A surface that mixes exposed hydrocarbon with charges of both signs poses a double problem: a partner must cover the nonpolar parts while compensating every polar group it takes out of water. The bacterial heme-degrading monooxygenase HmoA presents such a surface, formed from helix, strand and loop, and the binder considered here is a nanobody. The structures and the verdicts on binding all come from computation, with nothing measured.

The target sequence is: MIVTVFRSRLKDEGRADYFDLAPQMGALAQTMPGYRSHKVFTAEDGERVVIVEFDDEASQHDWSVNPLHVDAKKQGRANFYAEYSVQVCEVRRESRFKAGGS

The starting nanobody is: QVQLQESGGGLVQPGGSLRLSCAASGLTLDDFEMGWFRQAPGKEREFVAMIIWRTGTTDYADSVKGRFTISRDNGKNTVYLQMDSLKPEDTAVYYCAALYYGEDEDGGPGLDSSWGQGTQVTVSS

Computed backbone of the complex, before any changes:
């Protein structure tokens, strides 16, 4: 399993575009073969972290080069990201817990 | 689906005050953020203020810092924008916005956004 960790901070300018574009990229990621999940977190200091999970490295690569996703990253750099970084990670161990279905 | 309803817009003199409200329906968890954007005629929609619901952390555009205050009522999923020392340049349609998780068809969380219909604020002498 491959996990992508995308960390970013937004500018004041263009932040409305982020509100529109981020859900669209989440929806696009869900259409990709090998997609498992994604979630966006906003830290207390305003840093945003997006975690996207894929079955394997090939699936994550297809996402990273998807033309709509590439264009969205380009728009973000031009319009609303002050900074960002990307880490592509292989999951070496996993443990899950879910409270019962009540 | 999350629905947002704004209120409190109107006409006010320079130096005056207004309080905007935005009530959200359909939010089921505290894993969301809400806030305010504004759009003057012929301009792009600009960020005004935001609150992260879980922590109460606030953020403001530089142009409104010290004059505007965002706050929340946890019991009602409602945010307020207290606008003080209003200037003619604050004249705009003010939109409530939310960024939140809803359920997708597989029962997993999906990121989504909602916008209110807008409320007019006019600052003129």
């Amino acid at each position: 399993m491959i996990v992508t960790v995308f960390r970013s901070r937004l500018k004041d300018e263009g932040r409305a575009d982020y509100f529109d574009l981020a859900p669209q990229m989440g929806a696009l990621a869900q259409t990709m073969p090998g997609y498992r999940s994604h979630k966006v977190f906003t830290a207390e200091d305003g840093e945003r972290v997006v975690i996207v999970e894929f079955d394997d490295e090939a699936s994550q690569h297809d996402w990273s080069v998807n033309p709509l996703h590439v264009d969205a990253k380009k728009q973000g750099r031009a319009n609303f990201y002050a900074e960002y970084s990307v880490q592509v990670c292989e999951v070496r161990r996993e443990s899950r817990f879910k409270a019962g279905g009540s | 689906q999350v629905q947002l309803q704004e209120s409190g817009g109107g006409l006010v003199q320079p130096g005056g005050s207004l309080r905007l409200s935005c009530a959200a329906s359909g939010l089921t968890l505290d894993d969301f953020e809400m806030g305010w954007f504004r759009q003057a005629p012929g301009k792009e929609r600009e960020f005004v203020a935001m609150i992260i619901w879980r922590t109460g952390t606030t953020d403001y555009a530089d142009s409104v810092k010290g004059r505007f205050t965002i706050s929340r009522d946890n019991g009602k999923n409602t945010v307020y924008l207290q606008m003080d020392s209003l200037k003619p340049e604050d004249t705009a349609v003010y939109y409530c916005a939310a960024l939140y998780y809803g359920e997708d068809e597989d029962g997993g969380p999906g990121l989504d956004s909602s916008w209110g219909q807008g409320t007019q604020v006019t600052v003129s002498s």

Residues are numbered sequentially along each chain, without an antibody numbering scheme. At the outset, the nanobody's framework and CDR3 cover a helical stretch of the target that includes A16, F19 and P23, CDR2 reaches target T42 and E44, and acidic binder residues pair with target R15, K39 and R48. Each design is compared with the baseline, the best sequence up to that point.

The first design carries T57Y/S113N. In CDR2, T57 rests against target E44, while in CDR3, S113 hydrogen-bonds to the backbone of target F19. With T57Y/S113N in place, predicted binding rises, and this becomes the baseline. Y57 extends along target E44, D45 and G46 and bonds to the D45 backbone. N113 keeps the bond to F19, packs on F19 and P23, and adds a hydrogen bond to target D20. Binder E33 trades its bond to target T42 for contact with F19. Both longer side chains probably help, though their shares cannot be separated here.

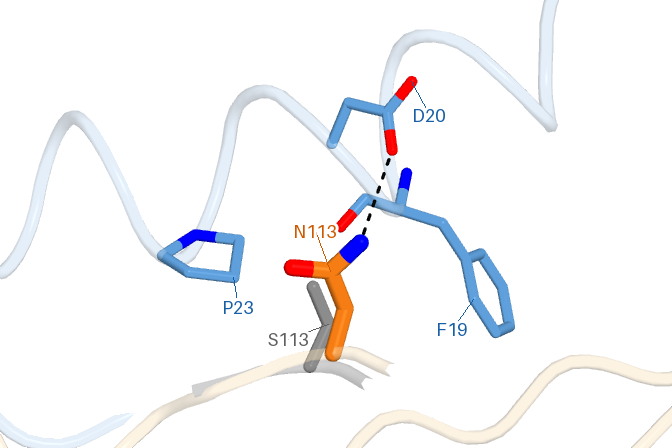
S113N beside target F19, D20 and P23, with the old side chain gray, the new one orange and the target's residues blue. Only one of the repeated predictions is pictured each time, with dashes for its possible hydrogen bonds; some don't hold up in repeat predictions, and the text doesn't count them.

Y57L replaces the ring lying along target E44, D45 and G46. The Y57L variant looks like a worse binder than the baseline in the prediction, and tyrosine stays. Leucine only grazes the loop, and the bond to the D45 backbone disappears. Hydrophobicity alone seems insufficient on this polar turn, which suits a broad ring with a polar tip.

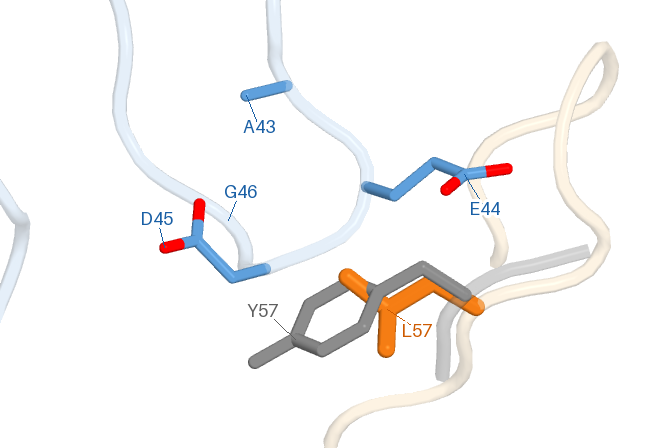
Y57L beside target A43, E44, D45 and G46.

D112R reverses the charge of a CDR3 residue that only brushes target P23. With D112R in place, the target is predicted to be engaged better than by the baseline, and the mutation is kept. Arginine is just as peripheral, so direct contacts do not explain the gain. Removing a negative charge near a helix that bears target D20 may help.

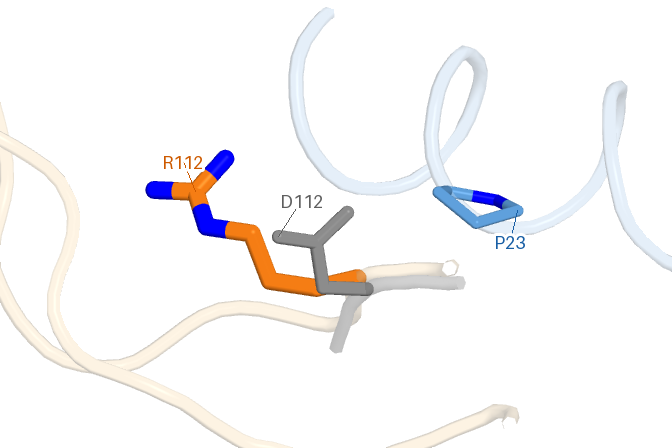
D112R beside target P23.

L99F/Y101L alters two CDR3 residues. L99 sits against target Y18, F19 and P23, while Y101 lies on target K39 and V40 and bonds to the V40 backbone. Should the binder carry L99F/Y101L, its predicted affinity will fall steeply, so the baseline stands. No reliable bound arrangement emerges. Phenylalanine may crowd the helix, and leucine has no side-chain group for hydrogen bonding, but neither effect is isolated.

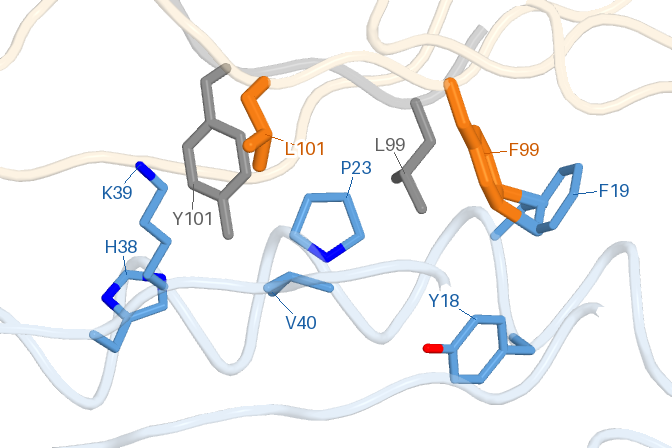
L99F/Y101L with target Y18, F19, P23, H38, K39 and V40.

D31W/Y57T changes D31 in CDR1, which forms a salt bridge with target K39, and Y57, which covers the target's E44 loop. With D31W/Y57T in place, modelled binding falls, and both are dropped. W31 finds no lasting contact, T57 reaches only E44, and binder Y101 no longer packs on target V40. The reduced loop coverage echoes Y57L, although the lost salt bridge could also contribute.

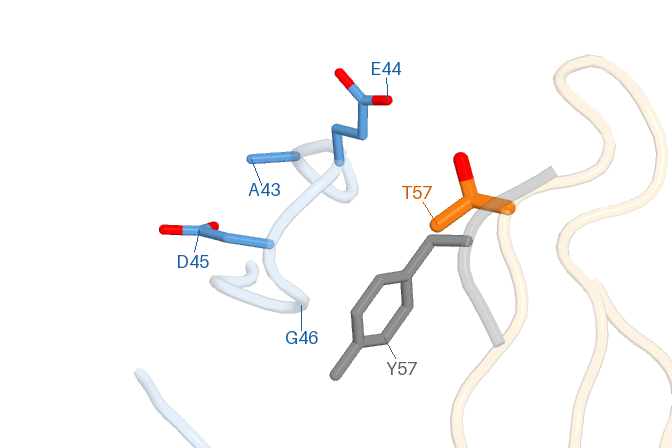
Y57T beside target A43, E44, D45 and G46.

G110Y/L111G redistributes bulk within CDR3, where G110 skims target Q30 and L111 covers target A22 and P23. The variant looks like a worse binder than the baseline in the model and is set aside. Y110 hardly meets Q30, and G111 leaves the helix largely uncovered. Binder P109 gains contact with target H38, but Y101 loses its packing on K39 and its bond to V40. The leucine may both bury nonpolar surface and hold the loop in position.

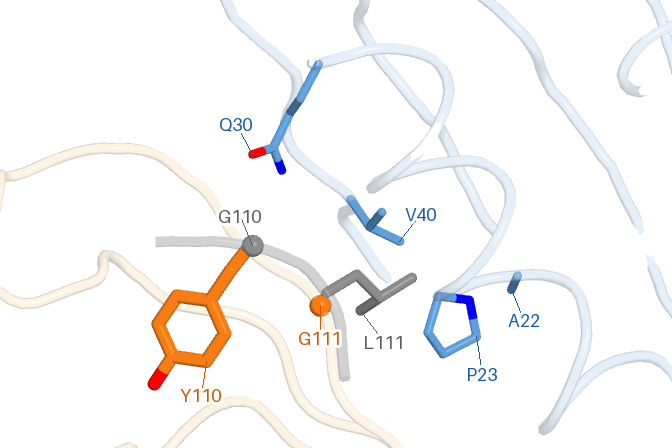
L111G/G110Y with target A22, P23, Q30 and V40.

Y101R/L111V changes the tyrosine at target K39 and V40, together with the leucine on A22 and P23. With this pair in place, the target is expected to be engaged less well than by the baseline, which is retained. R101 brings a positive charge close to K39, and V111 contacts V40 instead of the helix. Repulsion and lost helix packing are both plausible costs.

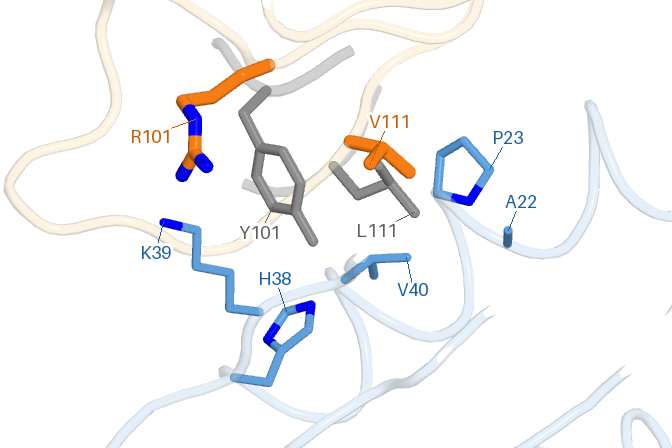
L111V/Y101R with target A22, P23, H38, K39 and V40.

D59N neutralizes a CDR2 carboxylate that pairs with target R15 but also lies near the like-charged target D12. Should the binder carry D59N, its computed affinity will fall, so aspartate stays. N59 still hydrogen-bonds to R15. Since the two side chains are nearly the same shape, the salt bridge appears to be worth more than relief from D12.

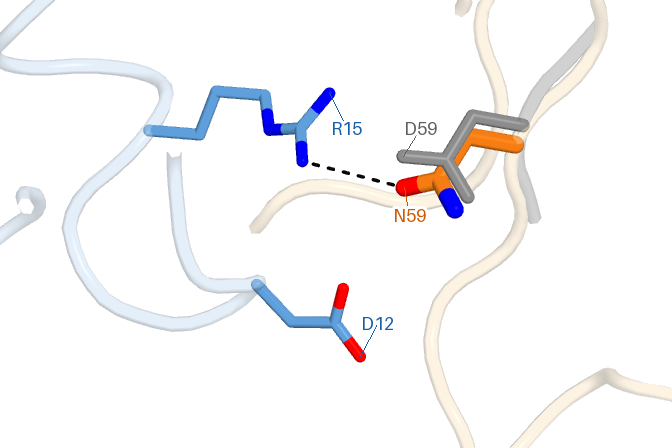
D59N beside target D12 and R15.

T58I/G110Q combines a CDR2 position that has no regular contact with the target and the glycine that skims target Q30. With T58I/G110Q in place, predicted binding rises, and both enter the baseline. Q110 packs against Q30 and hydrogen-bonds to it, while I58 stays out of contact and binder Y101 loses its packing on target V40. The pairing of amides is the visible explanation, though an indirect effect of I58 remains possible.

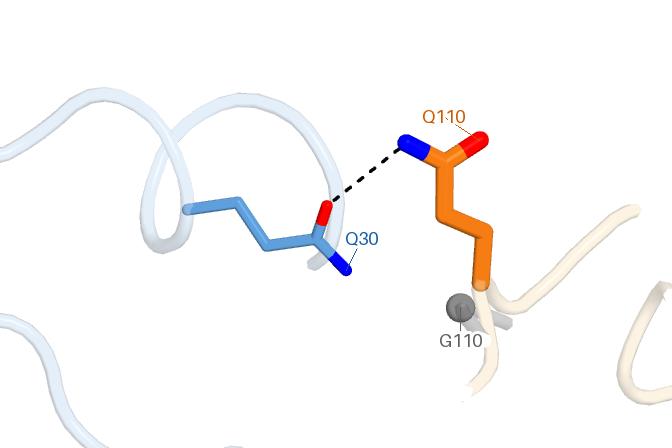
G110Q beside target Q30.

In I52V/Y101Q/G108T/P109W, the outgoing I52 rests on target T42, and Y101 touches K39 and bonds to the V40 backbone. G108 has no settled contact, and P109 grazes target Q30. The variant looks like a better binder than the baseline in the prediction, and all four mutations are carried forward. V52 still meets T42, and T108 lightly touches Q30. Q101 preserves the bond to V40 and packs on it, while W109 lies against K39 and bonds to Q30 through its own backbone. Glutamine and tryptophan may divide the tyrosine's polar and packing roles between them, but no single mutation can be credited.

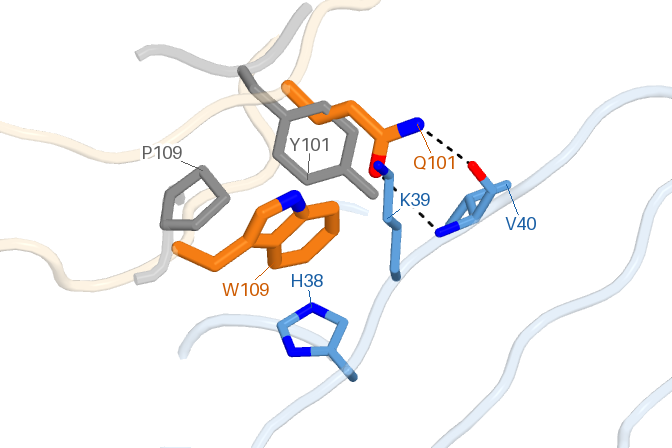
Y101Q/P109W with target H38, K39 and V40.

E33Q removes the charge from a CDR1 residue that packs on target F19 and forms a salt bridge with target R48. With E33Q in place, the model has the target engaged less well than by the baseline, and glutamate is kept. Q33 hydrogen-bonds to T42 and R48. As at position 59, neutral hydrogen bonds seem a poor exchange for an ion pair with arginine.

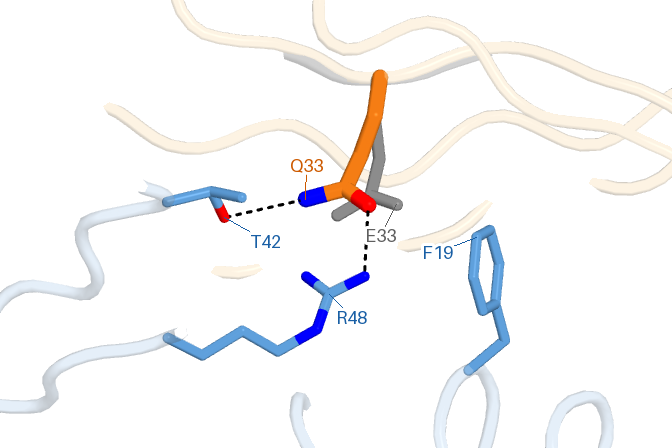
E33Q beside target F19, T42 and R48.

R112Y/N113D changes the arginine at the edge of target P23 and the asparagine that bonds to target D20 and the F19 backbone. Should the binder carry R112Y/N113D, its predicted affinity will fall sharply, so neither is adopted. Y112 remains peripheral. D113 still packs on F19 and P23, but loses both bonds and faces D20 with a like charge. Binder W115 also loses its bond to D20, and W109 its bond to Q30. Replacing a donor with a carboxylate is the likeliest cause, perhaps compounded by losing the arginine's charge.

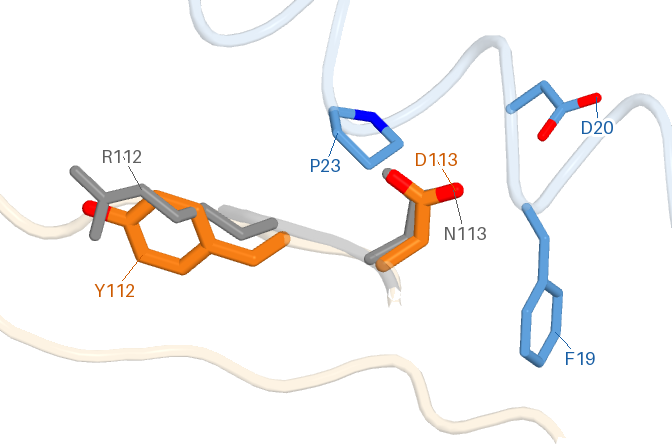
N113D/R112Y with target F19, D20 and P23.

D31P/A98V/T108Q/R112N involves residues that, in the current baseline, only brush target K39, F19, Q30 and P23, respectively. With these mutations in place, computed binding stays level, and the baseline is unchanged. P31 is out of contact, and the other replacements touch only lightly, Q108 extending toward target Y35, R36 and S37. Binder F32 and W109 gain packing on target V40 as Q101 loses its hold there. These marginal positions seem tolerant, although gains and losses could be cancelling.

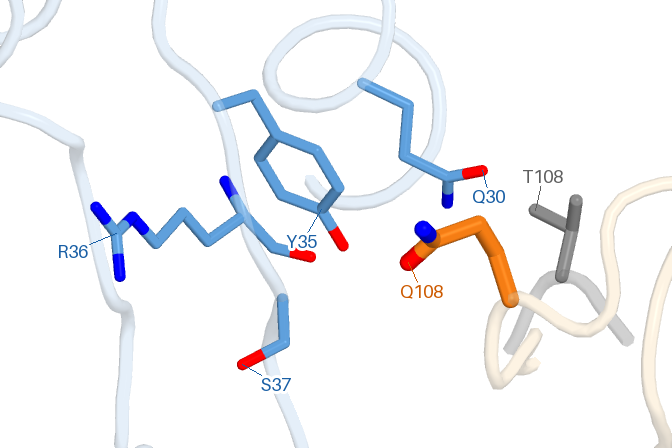
T108Q beside target Q30, Y35, R36 and S37.

D59Y/N113H puts rings in place of the aspartate paired with target R15 and the asparagine fitted against F19, D20 and P23. The variant looks like a much worse binder than the baseline in the model and is discarded. Its placement on the target is too uncertain to assign contacts. Tyrosine cannot supply the ion pair, and histidine may not reproduce the amide's bonding geometry.

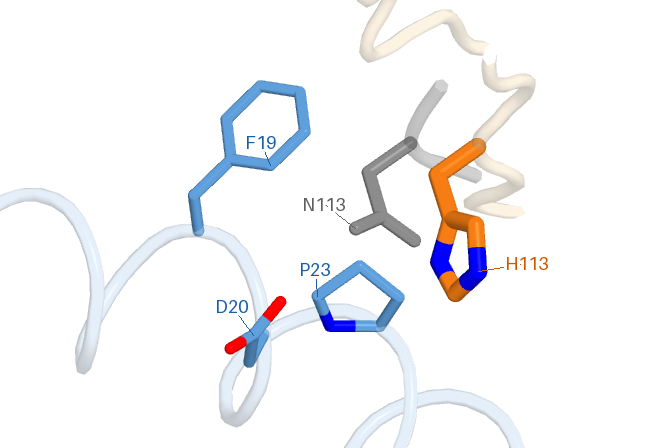
N113H beside target F19, D20 and P23.

A98D/L111F changes a CDR3 alanine at the margin of target F19 and the leucine over A22 and P23. With A98D/L111F in place, the target is predicted to be engaged far less well than by the baseline, which stands. D98 makes no steady contact, and F111 shifts to target P23 and Q24. Binder E103 and W109 find new hydrogen bonds, but E33 and F37 lose their packing on target F19. The larger ring, the new charge or both may unseat the binder from that central side chain.

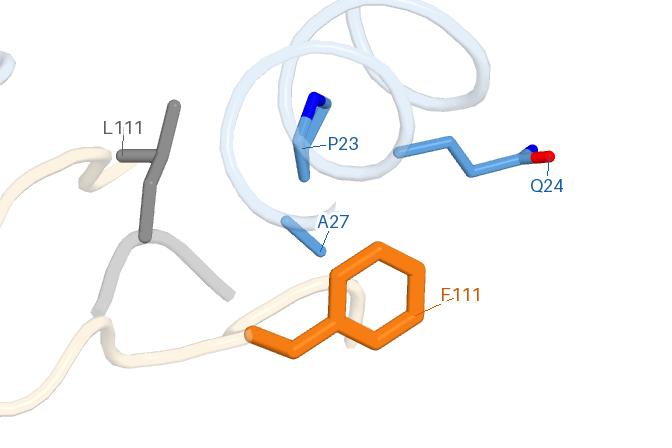
L111F beside target P23, Q24 and A27, with the old binder laid onto the new pose.

Y57D/A97L/L99R/Q110E alters Y57 on the target's E44 loop, A97 on F19, L99 on F19 and P23, and Q110, the partner of Q30. Should the binder carry this set, its expected affinity will drop steeply, and it is not kept. The model yields no dependable complex. An acid facing an acidic loop, and extra bulk and charge against F19, are plausible liabilities that cannot be told apart.

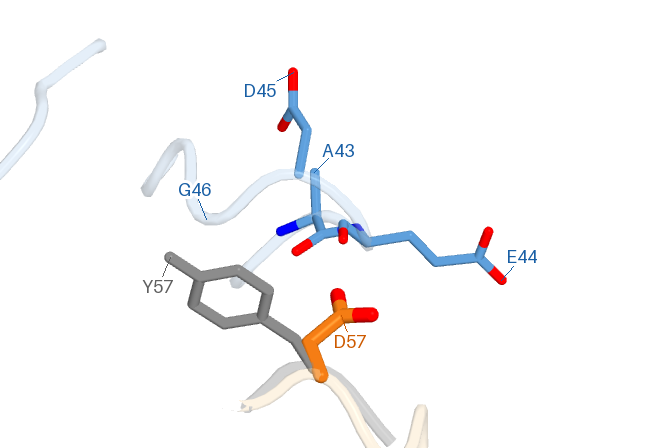
Y57D beside target A43, E44, D45 and G46, with the variant laid onto the earlier design's pose.

E33Y/Y57H/D59Y/L111M replaces the acids paired with target R48 and R15, the tyrosine on the E44 loop, and the leucine on A22 and P23. With these mutations in place, predicted binding falls a long way, and the baseline remains. The binder has no well-defined position on the target. Losing both salt bridges could account for much of this, since neutralizing either acid alone is already unfavorable.

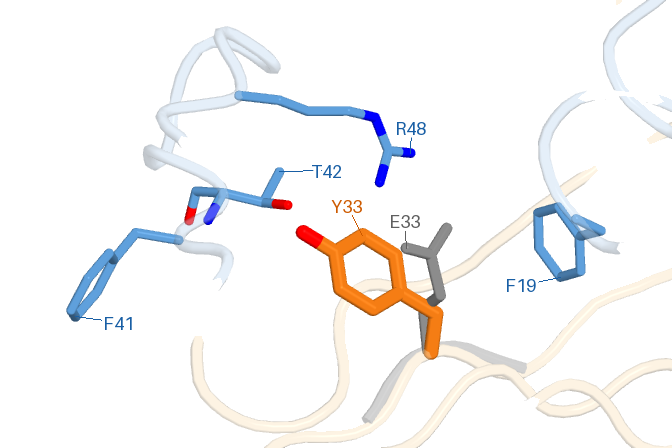
E33Y beside target F19, F41, T42 and R48, with the variant laid onto the earlier design's pose.

D59I/L99F/W109R/N113Y changes the partner of target R15, the tryptophan against K39, and the leucine and asparagine that flank F19 and P23. The variant looks like a far worse binder than the baseline in the prediction and is left behind. No trustworthy pose is available to interpret. The set removes an ion pair, may bring arginine near lysine, and could crowd the helix with rings.

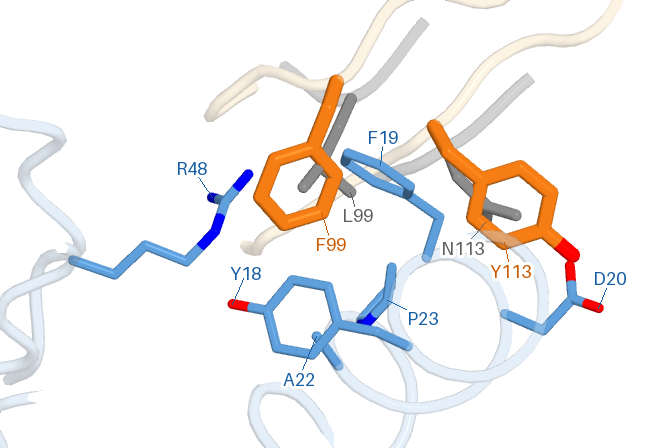
L99F/N113Y with target Y18, F19, D20, A22, P23 and R48.

The best design overall therefore carries I52V/T57Y/T58I/Y101Q/G108T/P109W/G110Q/D112R/S113N. It is predicted to bind far better than the starting nanobody, and its interface is modelled with confidence.

Its sequence is: QVQLQESGGGLVQPGGSLRLSCAASGLTLDDFEMGWFRQAPGKEREFVAMIVWRTGYIDYADSVKGRFTISRDNGKNTVYLQMDSLKPEDTAVYYCAALYQGEDEDGTWQLRNSWGQGTQVTVSS

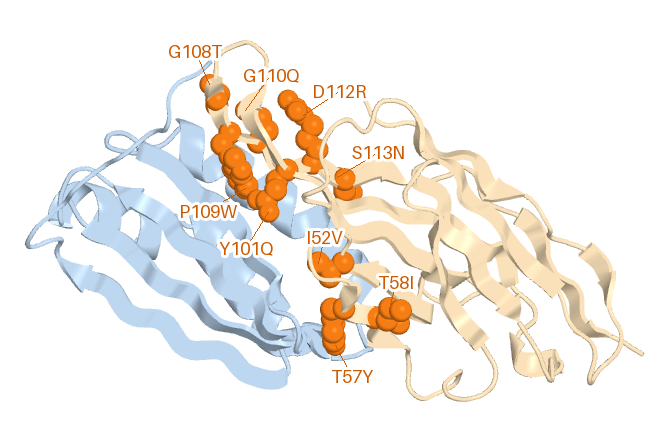
The whole final complex, with the target pale blue, the binder pale orange and the side chains that differ from the start shown as orange spheres.

The predictions favor a close-fitting nonpolar cover over target A16, F19, A22 and P23, supplied by binder F37, A97, L99, L111 and W115. Every design that replaces L99 or L111 fares worse, though always alongside other mutations. Around this core, the clearest preferences are for carboxylates at binder positions 33 and 59, facing target R48 and R15, and for tyrosine at 57, along the E44 loop. With less certainty, the models favor asparagine at 113 to bond to target D20 and the F19 backbone, a neutral hydrogen-bonding side chain at 101 for the V40 backbone, tryptophan at 109 against K39, and glutamine at 110 for Q30. Arginine is preferred to aspartate at 112 despite scant contact. The predictions argue against neutralizing either of the arginine-bound acids, setting like charges beside target D20 or K39, and adding bulk where the binder already fits the helix.